# Fitting a nanobody to an anti-sigma factor antagonist

How does a binder hold a surface that is both oily and charged? The site on this anti-sigma factor antagonist from Tindallia is mostly helical, with aromatic and aliphatic side chains lying among acidic and basic ones. A nanobody must cover the former without burying the latter unpaired. Every structure and binding effect discussed here is computed, and none is measured.

The target: MNYEIQNGVLTFKFQYNPTASNINEFLKYMYQIIDTKEIYDEVVMDFSEVQYVDSTGITFLIGIYRYLSKMKKSFRIINARKEIVDLFEIVNMTNLFQVNY

The starting nanobody: QVQLQESGGGLVQAGGSLRLSCAASGSIFFLILMGWYRQAPGKQRELVAHSTLRGRTKYADSVKGRFTISRDNAKNTVYLQMNSLKPEDTAVYYCNALDFGRSVALEEYWGQGTQVTVSS

Backbone model:
């Protein structure tokens, strides 16, 4: 997983599917970056290489959203394939944060 | 499960100081946020202050410059130093914590509360 900060936006690019098998490593890495960096007001997750998200991945994403909301930071997902956008709509995640193609 | 235990509340004269402590124990996995809320009679519970694991802090406007939050991560303990206390600070103070559990679900925990009473 790589990150960049530009114009107040902290972007994480997922290189593997967020699933139960790897999500704890993603959580620790992402949280350390989120907590250490100061100059941003939005977190974006780039899903351009994500093909599948399981229920553990969904739980993780909801948790990150809720944490960022307490910190007064916005959250969205970009470059998600249609199947993933449809999944997030079915589970009502798109009511919480934006999920874009 | 995580349990939160507050201490340090009490009665104090206006202008005085108190220090609250809250220790977290139990099945802690990744305790990312600890903080304090307060609730006066007939009012909604409101944020007083919180501290992230790396020590980034946020304060309610009404307590800035008077209250200081700090964490001892080795003890999973958060402190609230309350200086220049005013009668309007009178409330039950609740410890609050967020832990990402082993299932990566964000879990929120509350203490039982400790009374702070500031007499004029």
């Amino acid at each position: 997983m790589n990150y960049e900060i530009q114009n107040g936006v902290l972007t994480f690019k997922f290189q593997y599917n967020p699933t139960a098998s790897n999500i704890n490593e993603f959580l620790k890495y992402m949280y350390q970056i989120i907590d250490t960096k100061e100059i941003y007001d939005e977190v974006v997750m780039d899903f351009s290489e994500v093909q599948y998200v399981d229920s553990t991945g969904i739980t993780f994403l909801i948790g990150i959203y809720r944490y960022l909301s307490k910190m007064k930071k916005s959250f969205r997902i970009i470059n998600a394939r249609k199947e993933i956008v449809d999944l997030f709509e079915i589970v009502n995640m798109t009511n919480l944060f934006q999920v874009n193609y | 499960q995580v349990q939160l235990q507050e201490s340090g509340g009490g009665l104090v004269q206006a202008g005085g100081s108190l220090r609250l402590s809250c220790a977290a124990s139990g099945s802690i996995f990744f305790l990312i946020l600890m903080g304090w809320y307060r609730q006066a009679p007939g009012k909604q519970r409101e944020l007083v202050a919180h501290s992230t694991l790396r020590g980034r802090t946020k304060y309610a406007d009404s307590v800035k410059g008077r209250f200081t939050i700090s964490r001892d991560n080795a003890k999973n303990t958060v402190y609230l130093q309350m200086n220049s206390l005013k009668p309007e600070d009178t409330a039950v103070y609740y410890c609050n914590a967020l832990d990402f559990g082993r299932s990566v679900a964000l879990e929120e925990y509350w203490g039982q509360g400790t009374q702070v009473t500031v007499s004029s």

Residues are numbered sequentially along each chain, not by an antibody scheme. At each step a script mutates the current lead, the best nanobody so far, and the result is compared with that lead.

## Step 1: Thr52 to His, Arg56 to Tyr

Q: In CDR2, Thr52 hydrogen-bonds to target Asp35, and Arg56 forms a salt bridge with target Glu38. How do His52 and Tyr56 affect the thermodynamic favourability of binding?

A: It is predicted to fall sharply, and no reliable complex emerges. Two polar pairings are altered at once, so neither mutation can be blamed alone.

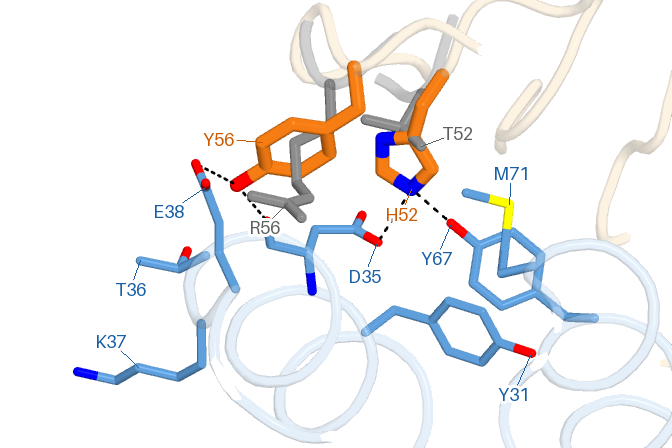
Thr52 to His and Arg56 to Tyr near target Asp35 and Glu38, with old side chains gray, new ones orange and target residues blue. Throughout, dashed lines are the polar contacts of just the one model drawn; a bond that most other predictions lack is treated as absent in the text.

## Step 2: Val104 to Glu, Ala105 to Met

Q: In CDR3, Val104 rests on target Ile23 and Phe60, while Ala105 grazes target Thr59. Are Glu104 and Met105 expected to enhance or reduce affinity?

A: They are expected to reduce it greatly, leaving the binding mode uncertain. A carboxylate beside nonpolar residues may be costly, but so may the methionine's bulk.

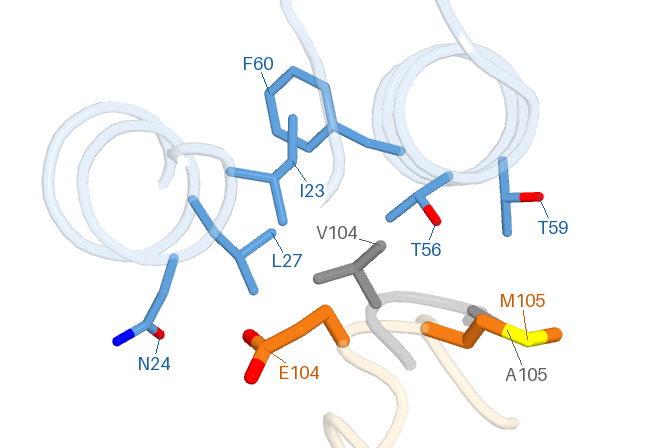
Val104 to Glu and Ala105 to Met near target Ile23, Thr59 and Phe60.

## Step 3: Leu106 to Asn

Q: Leu106 in CDR3 lies against target Gly63, Arg66 and Tyr67. Would asparagine disrupt binding?

A: Yes, severely, by prediction, and the nanobody finds no dependable position. A helical glycine leaves a hollow, which leucine probably fills better than a polar amide can.

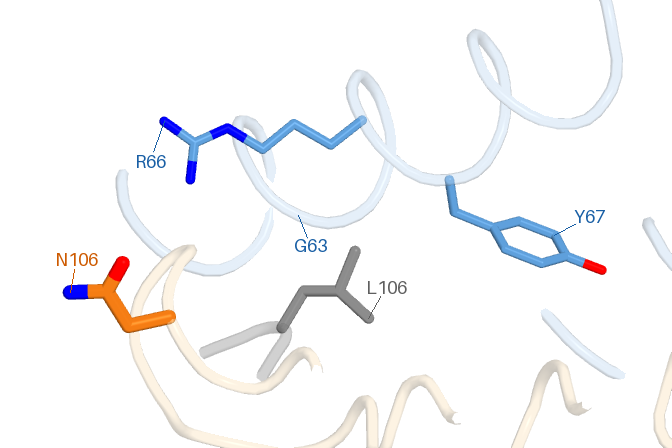
Leu106 to Asn, laid onto the earlier design's pose, with target Gly63, Arg66 and Tyr67.

## Step 4: Phe29 to Tyr

Q: Phe29 in CDR1 has no lasting contact with the target. How does tyrosine affect the favourability of binding?

A: It is essentially unaffected in the prediction, so the lead stays. Tyr29 only brushes target Asn24, apparently too lightly to matter.

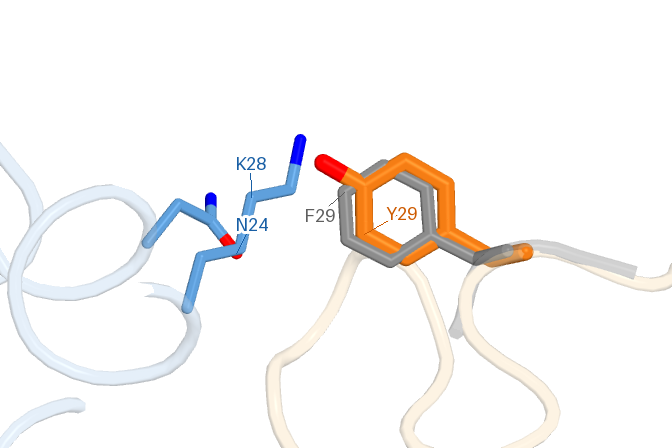
Phe29 to Tyr beside target Asn24 and Lys28.

## Step 5: Leu53 to Arg, Val104 to Gly

Q: Leu53 in CDR2 meets target Tyr31 through packing and a backbone hydrogen bond, and Val104 rests on target Ile23 and Phe60. Should Arg53 and Gly104 enhance or reduce affinity?

A: They are expected to enhance it, and this becomes the current lead. Arg53 just reaches target Asp35, and Gly104 skims target Ile23, Thr59 and Phe60. The nanobody's Phe29 gains target Asn24, its Phe100 gains target Phe60, and its Arg56 leaves target Glu38 for Asp35. Glycine may let CDR3 settle differently, but neither mutation earns separate credit.

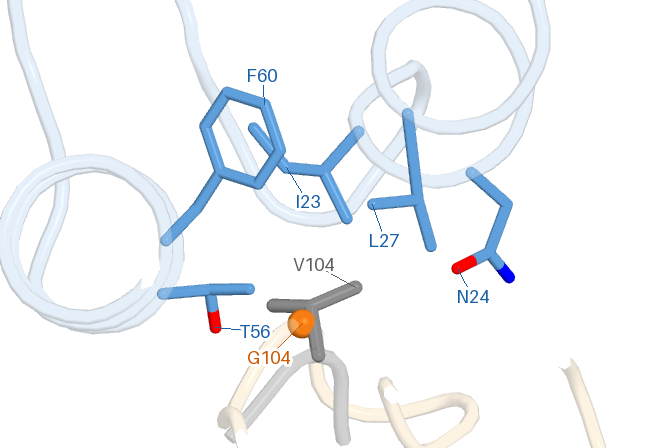
Val104 to Gly near target Ile23, Leu27 and Phe60.

## Step 6: Leu106 to Trp

Q: Leu106 still covers target Gly63, Arg66 and Tyr67, and now its backbone hydrogen-bonds to that arginine. Would tryptophan disrupt binding?

A: Yes, the predicted loss is large, with no convincing arrangement of the chains. The indole is probably too big for the hollow.

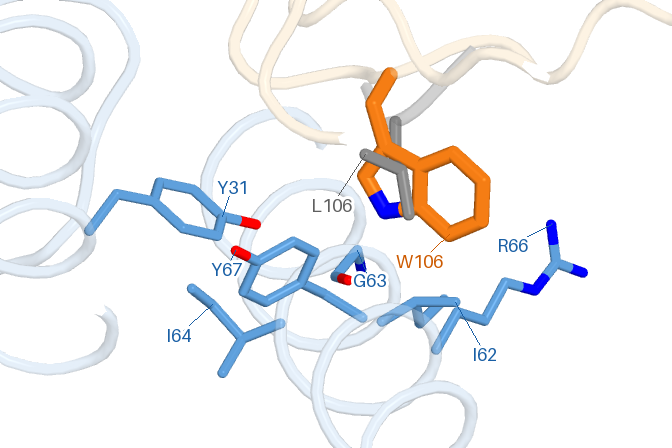
Leu106 to Trp among target Gly63, Arg66 and Tyr67.

## Step 7: Leu106 to Phe

Q: How does the favourability of binding change if phenylalanine takes over from Leu106 against target Gly63, Arg66 and Tyr67?

A: Computed favourability drops steeply, and the complex is again unresolved. Hydrophobicity alone seems insufficient, since a flat ring cannot copy leucine's branched shape.

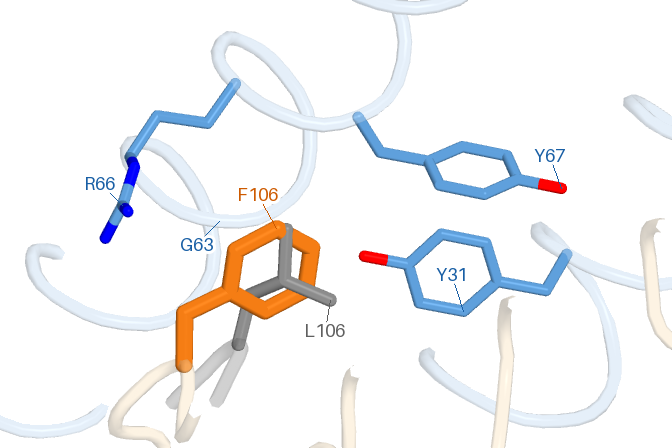
Leu106 to Phe among target Gly63, Arg66 and Tyr67.

## Step 8: Phe30 to Pro, Gly104 to Leu

Q: Phe30 in CDR1 leans on target Tyr31, while Gly104 skims target Ile23, Thr59 and Phe60. Are Pro30 and Leu104 expected to enhance or reduce affinity?

A: A large reduction is expected, with no trustworthy placement. Proline removes an aromatic contact and constrains CDR1, while leucine may crowd CDR3. Either could be responsible.

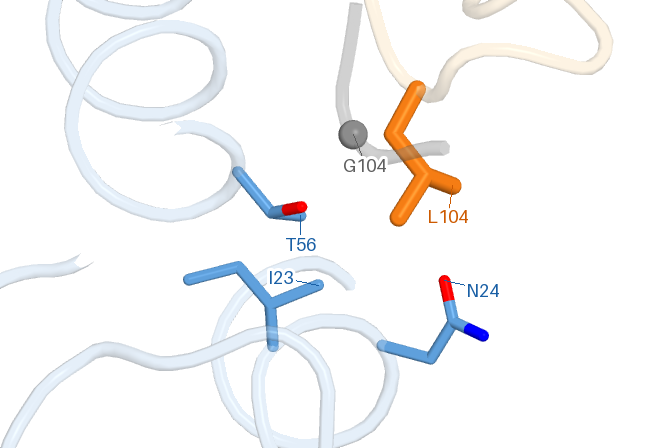
Gly104 to Leu near target Ile23, Asn24 and Thr56.

## Step 9: Leu33 to Asn

Q: Leu33 in CDR1 sits against target Tyr67, Lys70 and Met71. Would asparagine disrupt binding?

A: Yes, modelled binding is much weaker. Asn33 touches and hydrogen-bonds to target Tyr67 but gives up the other two, and framework Tyr37 loses its hydrogen bond to target Lys70. The nanobody's Arg56 also shifts, bonding to the target backbone at Asp35 and Lys37. The new bonds apparently cannot repay the lost nonpolar cover.

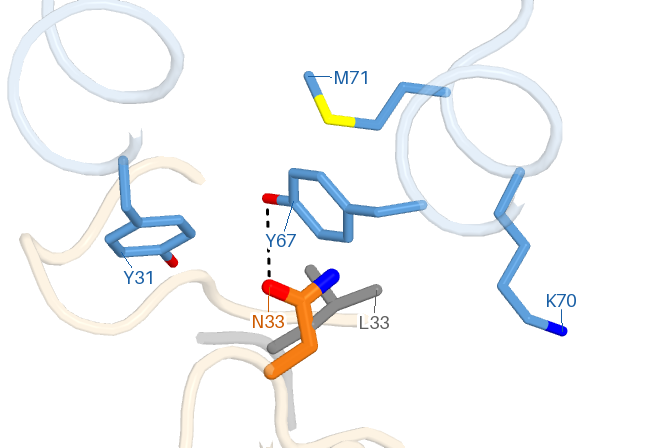
Leu33 to Asn beside target Tyr67, Lys70 and Met71.

## Step 10: Thr52 to Arg

Q: Thr52 touches and hydrogen-bonds to target Asp35. How does arginine affect the favourability of binding?

A: It goes far down in the prediction, and no clear pose remains. Despite the complementary charge, arginine probably overshoots a partner that threonine already reaches. Excess size could also explain the histidine in step 1.

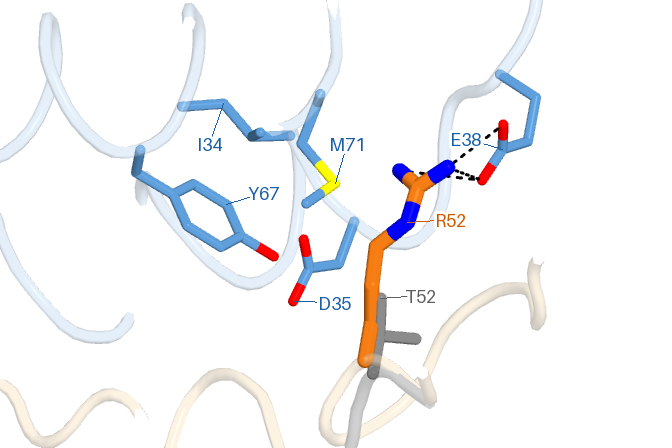
Thr52 to Arg near target Asp35, Glu38 and Met71.

## Step 11: Leu106 to Lys

Q: Is lysine in place of Leu106, against target Gly63, Arg66 and Tyr67, expected to enhance or reduce affinity?

A: It is expected to reduce it heavily, and the docking is indeterminate. Lysine lacks leucine's branch and would likely bring positive charge close to target Arg66.

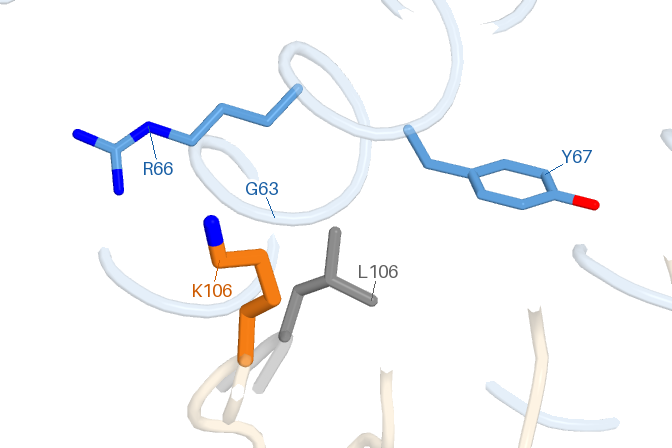
Leu106 to Lys among target Gly63, Arg66 and Tyr67.

## Step 12: Arg54 to Ser

Q: Arg54 in CDR2 hydrogen-bonds to the backbone of target Gln32, and meets target Asp35 through packing and its own backbone. Would serine disrupt binding?

A: No, predicted binding improves, giving a new lead. Ser54 keeps the backbone bond to target Asp35 and adds one from its hydroxyl. The nanobody's Thr52 and Arg56 stop packing on that aspartate, but Arg56 bonds to its backbone and recovers the salt bridge with target Glu38. A short donor seems to suit this spot better than a long cation.

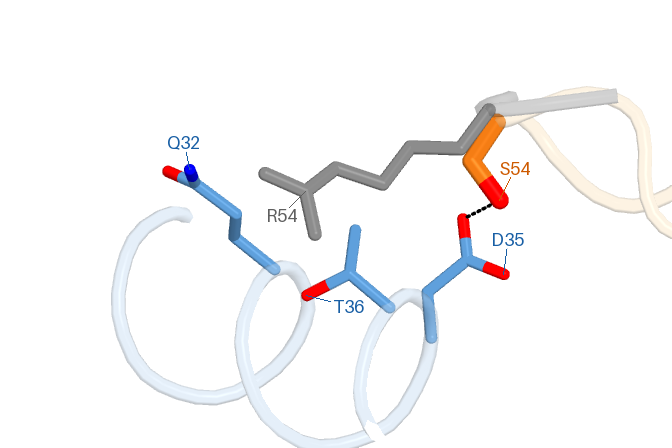
Arg54 to Ser beside target Gln32, Asp35 and Thr36.

## Step 13: Gly104 to Thr, Leu106 to Asn

Q: Gly104 grazes target Thr59 and Phe60, and Leu106 covers target Gly63, Arg66 and Tyr67. How do Thr104 and Asn106 affect the favourability of binding?

A: It is predicted to plunge, with no well-defined complex. Asn106 alone did as much in step 3, so we learn little about threonine.

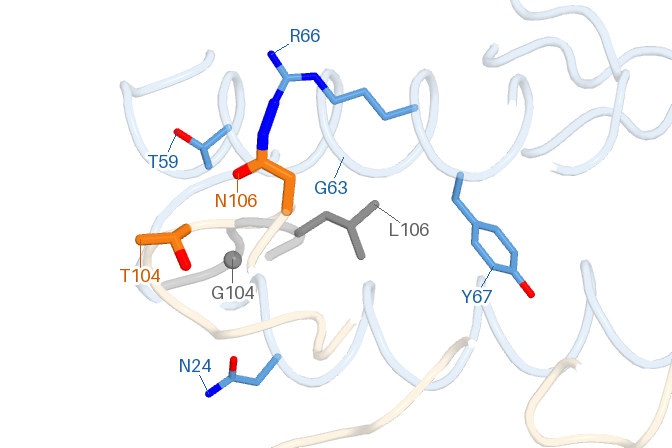
Gly104 to Thr and Leu106 to Asn near target Thr59, Gly63, Arg66 and Tyr67.

## Step 14: Ile32 to Val

Q: Ile32 in CDR1 touches target Tyr31 and Tyr67, and its backbone hydrogen-bonds to the former. Is valine expected to enhance or reduce affinity?

A: It is expected to enhance it, and Val32 joins the lead. The contacts are unchanged, so they do not explain the gain.

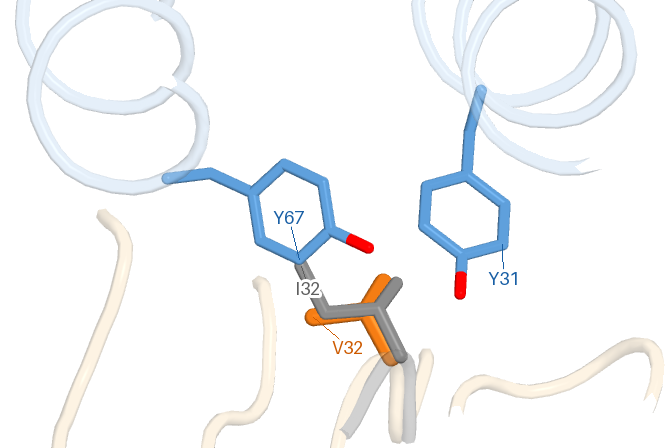
Ile32 to Val beside target Tyr31 and Tyr67.

## Step 15: Phe29 to Tyr, Glu107 to Asp

Q: Phe29 now rests on target Asn24, while Glu107 in CDR3 has no regular partner. Would Tyr29 and Asp107 disrupt binding?

A: No, predicted binding looks undisturbed, and the lead stands. Tyr29 adds contact with target Lys28, and Asp107 stays unengaged. Both mutations are conservative and probably peripheral.

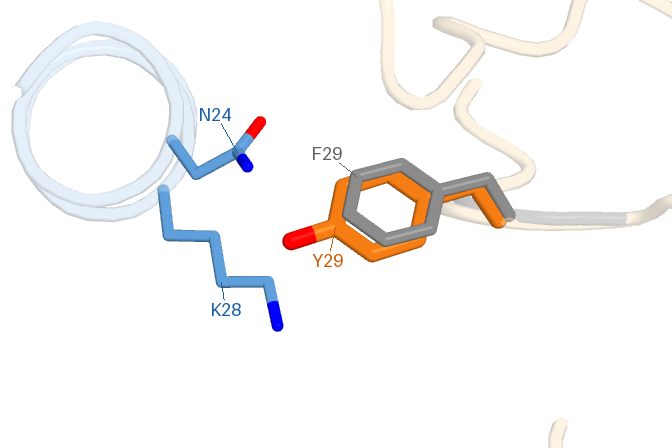
Phe29 to Tyr beside target Asn24 and Lys28.

## Step 16: Ser103 to Gly

Q: Ser103 in CDR3 lightly touches target Thr56 and Thr59. How does glycine affect the favourability of binding?

A: The computed value hardly moves, so serine stays. Gly103 makes the same faint contacts, and the nanobody's Phe29 picks up target Lys28. The hydroxyl seems to contribute little.

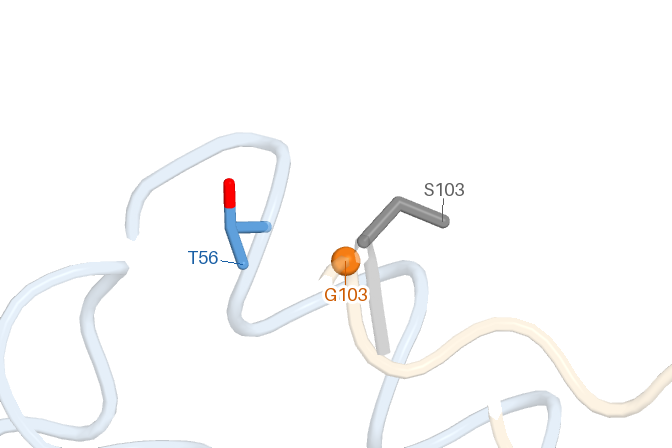
Ser103 to Gly near target Thr56.

## Step 17: Leu106 to Arg

Q: Should arginine enhance or reduce affinity when it replaces Leu106 against target Gly63, Arg66 and Tyr67?

A: A steep reduction is expected, and no credible pose is found. Like lysine, it probably offers both the wrong shape and an unwelcome charge.

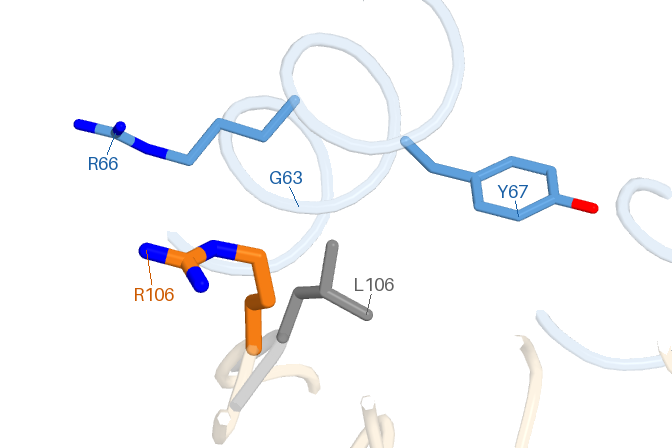
Leu106 to Arg among target Gly63, Arg66 and Tyr67.

## Step 18: Glu108 to Tyr

Q: Glu108 in CDR3 forms a salt bridge with target Lys70. Would tyrosine disrupt binding?

A: Yes, predicted binding weakens, so glutamate stays. Tyr108 lies against target Arg66 instead, which apparently does not make up for the lost ion pair.

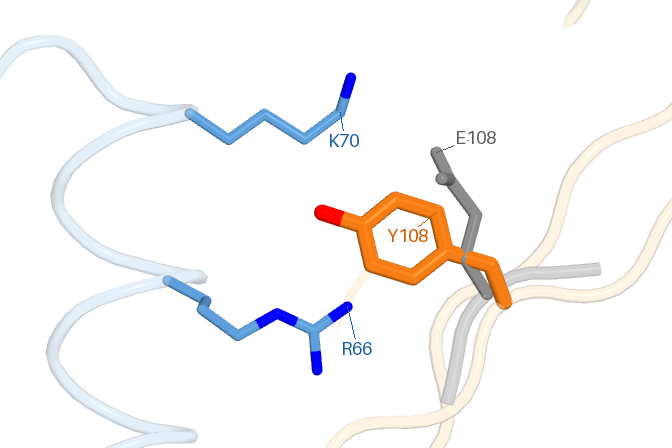
Glu108 to Tyr beside target Arg66 and Lys70.

## Step 19: Arg102 to Ser

Q: Arg102 in CDR3 only brushes target Asn24. How does serine affect the favourability of binding?

A: It is predicted to stay about level, and the lead is retained. Ser102 brushes the same residue, suggesting that the charge does little here.

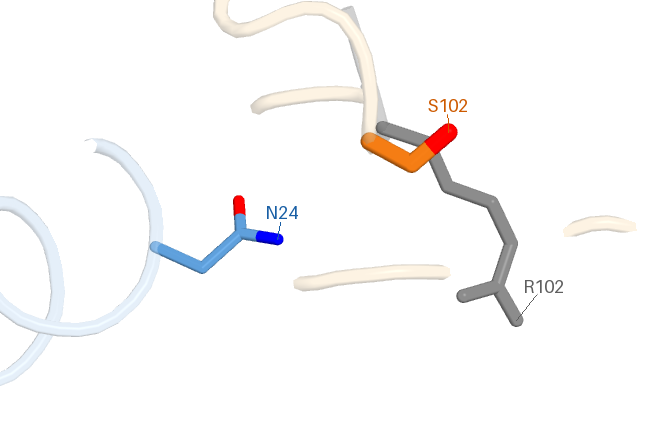
Arg102 to Ser near target Asn24.

## What this target wants

The best design is the lead from step 14, carrying Ile32 to Val, Leu53 to Arg, Arg54 to Ser and Val104 to Gly. Its predicted binding is far better than the starting nanobody's, and its interface is modelled with confidence.

Its sequence: QVQLQESGGGLVQAGGSLRLSCAASGSIFFLVLMGWYRQAPGKQRELVAHSTRSGRTKYADSVKGRFTISRDNAKNTVYLQMNSLKPEDTAVYYCNALDFGRSGALEEYWGQGTQVTVSS

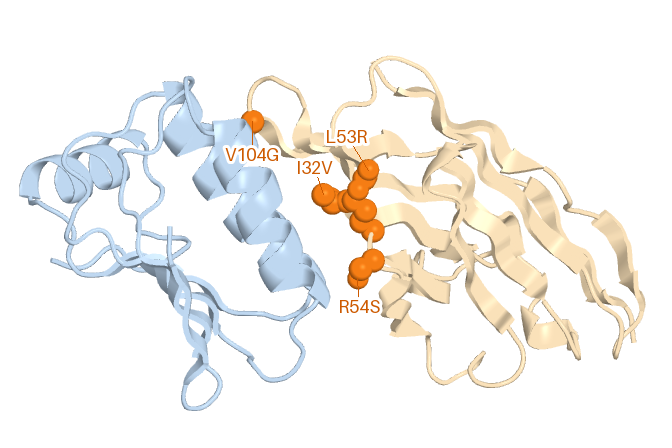
The final complex, with the target pale blue, the nanobody pale orange and side chains that differ from the start as orange spheres.

The predictions favor closely fitted aliphatic side chains on the target's nonpolar face: Leu106 over target Gly63, Arg66 and Tyr67, Leu33 against target Lys70 and Met71, and Val32 against target Tyr31 and Tyr67. The nanobody's Phe30 and Phe100 add aromatic cover around target Leu27, though neither is tested alone.

For polar partners, they favor small hydroxyl residues at nanobody positions 52 and 54 for target Asp35, and Glu108 for target Lys70, which framework Tyr37 also hydrogen-bonds. Arg56 pairs with target Glu38, and Arg53 ends up against target Tyr31. Arg53 and Gly104 are supported only as a pair, while nanobody positions 29, 102, 103 and 107 tolerate the mutations tried.

The predictions argue against aromatic, polar or positively charged replacements for Leu106, an amide for Leu33, a long side chain for Thr52, and trading Glu108's salt bridge for ring packing.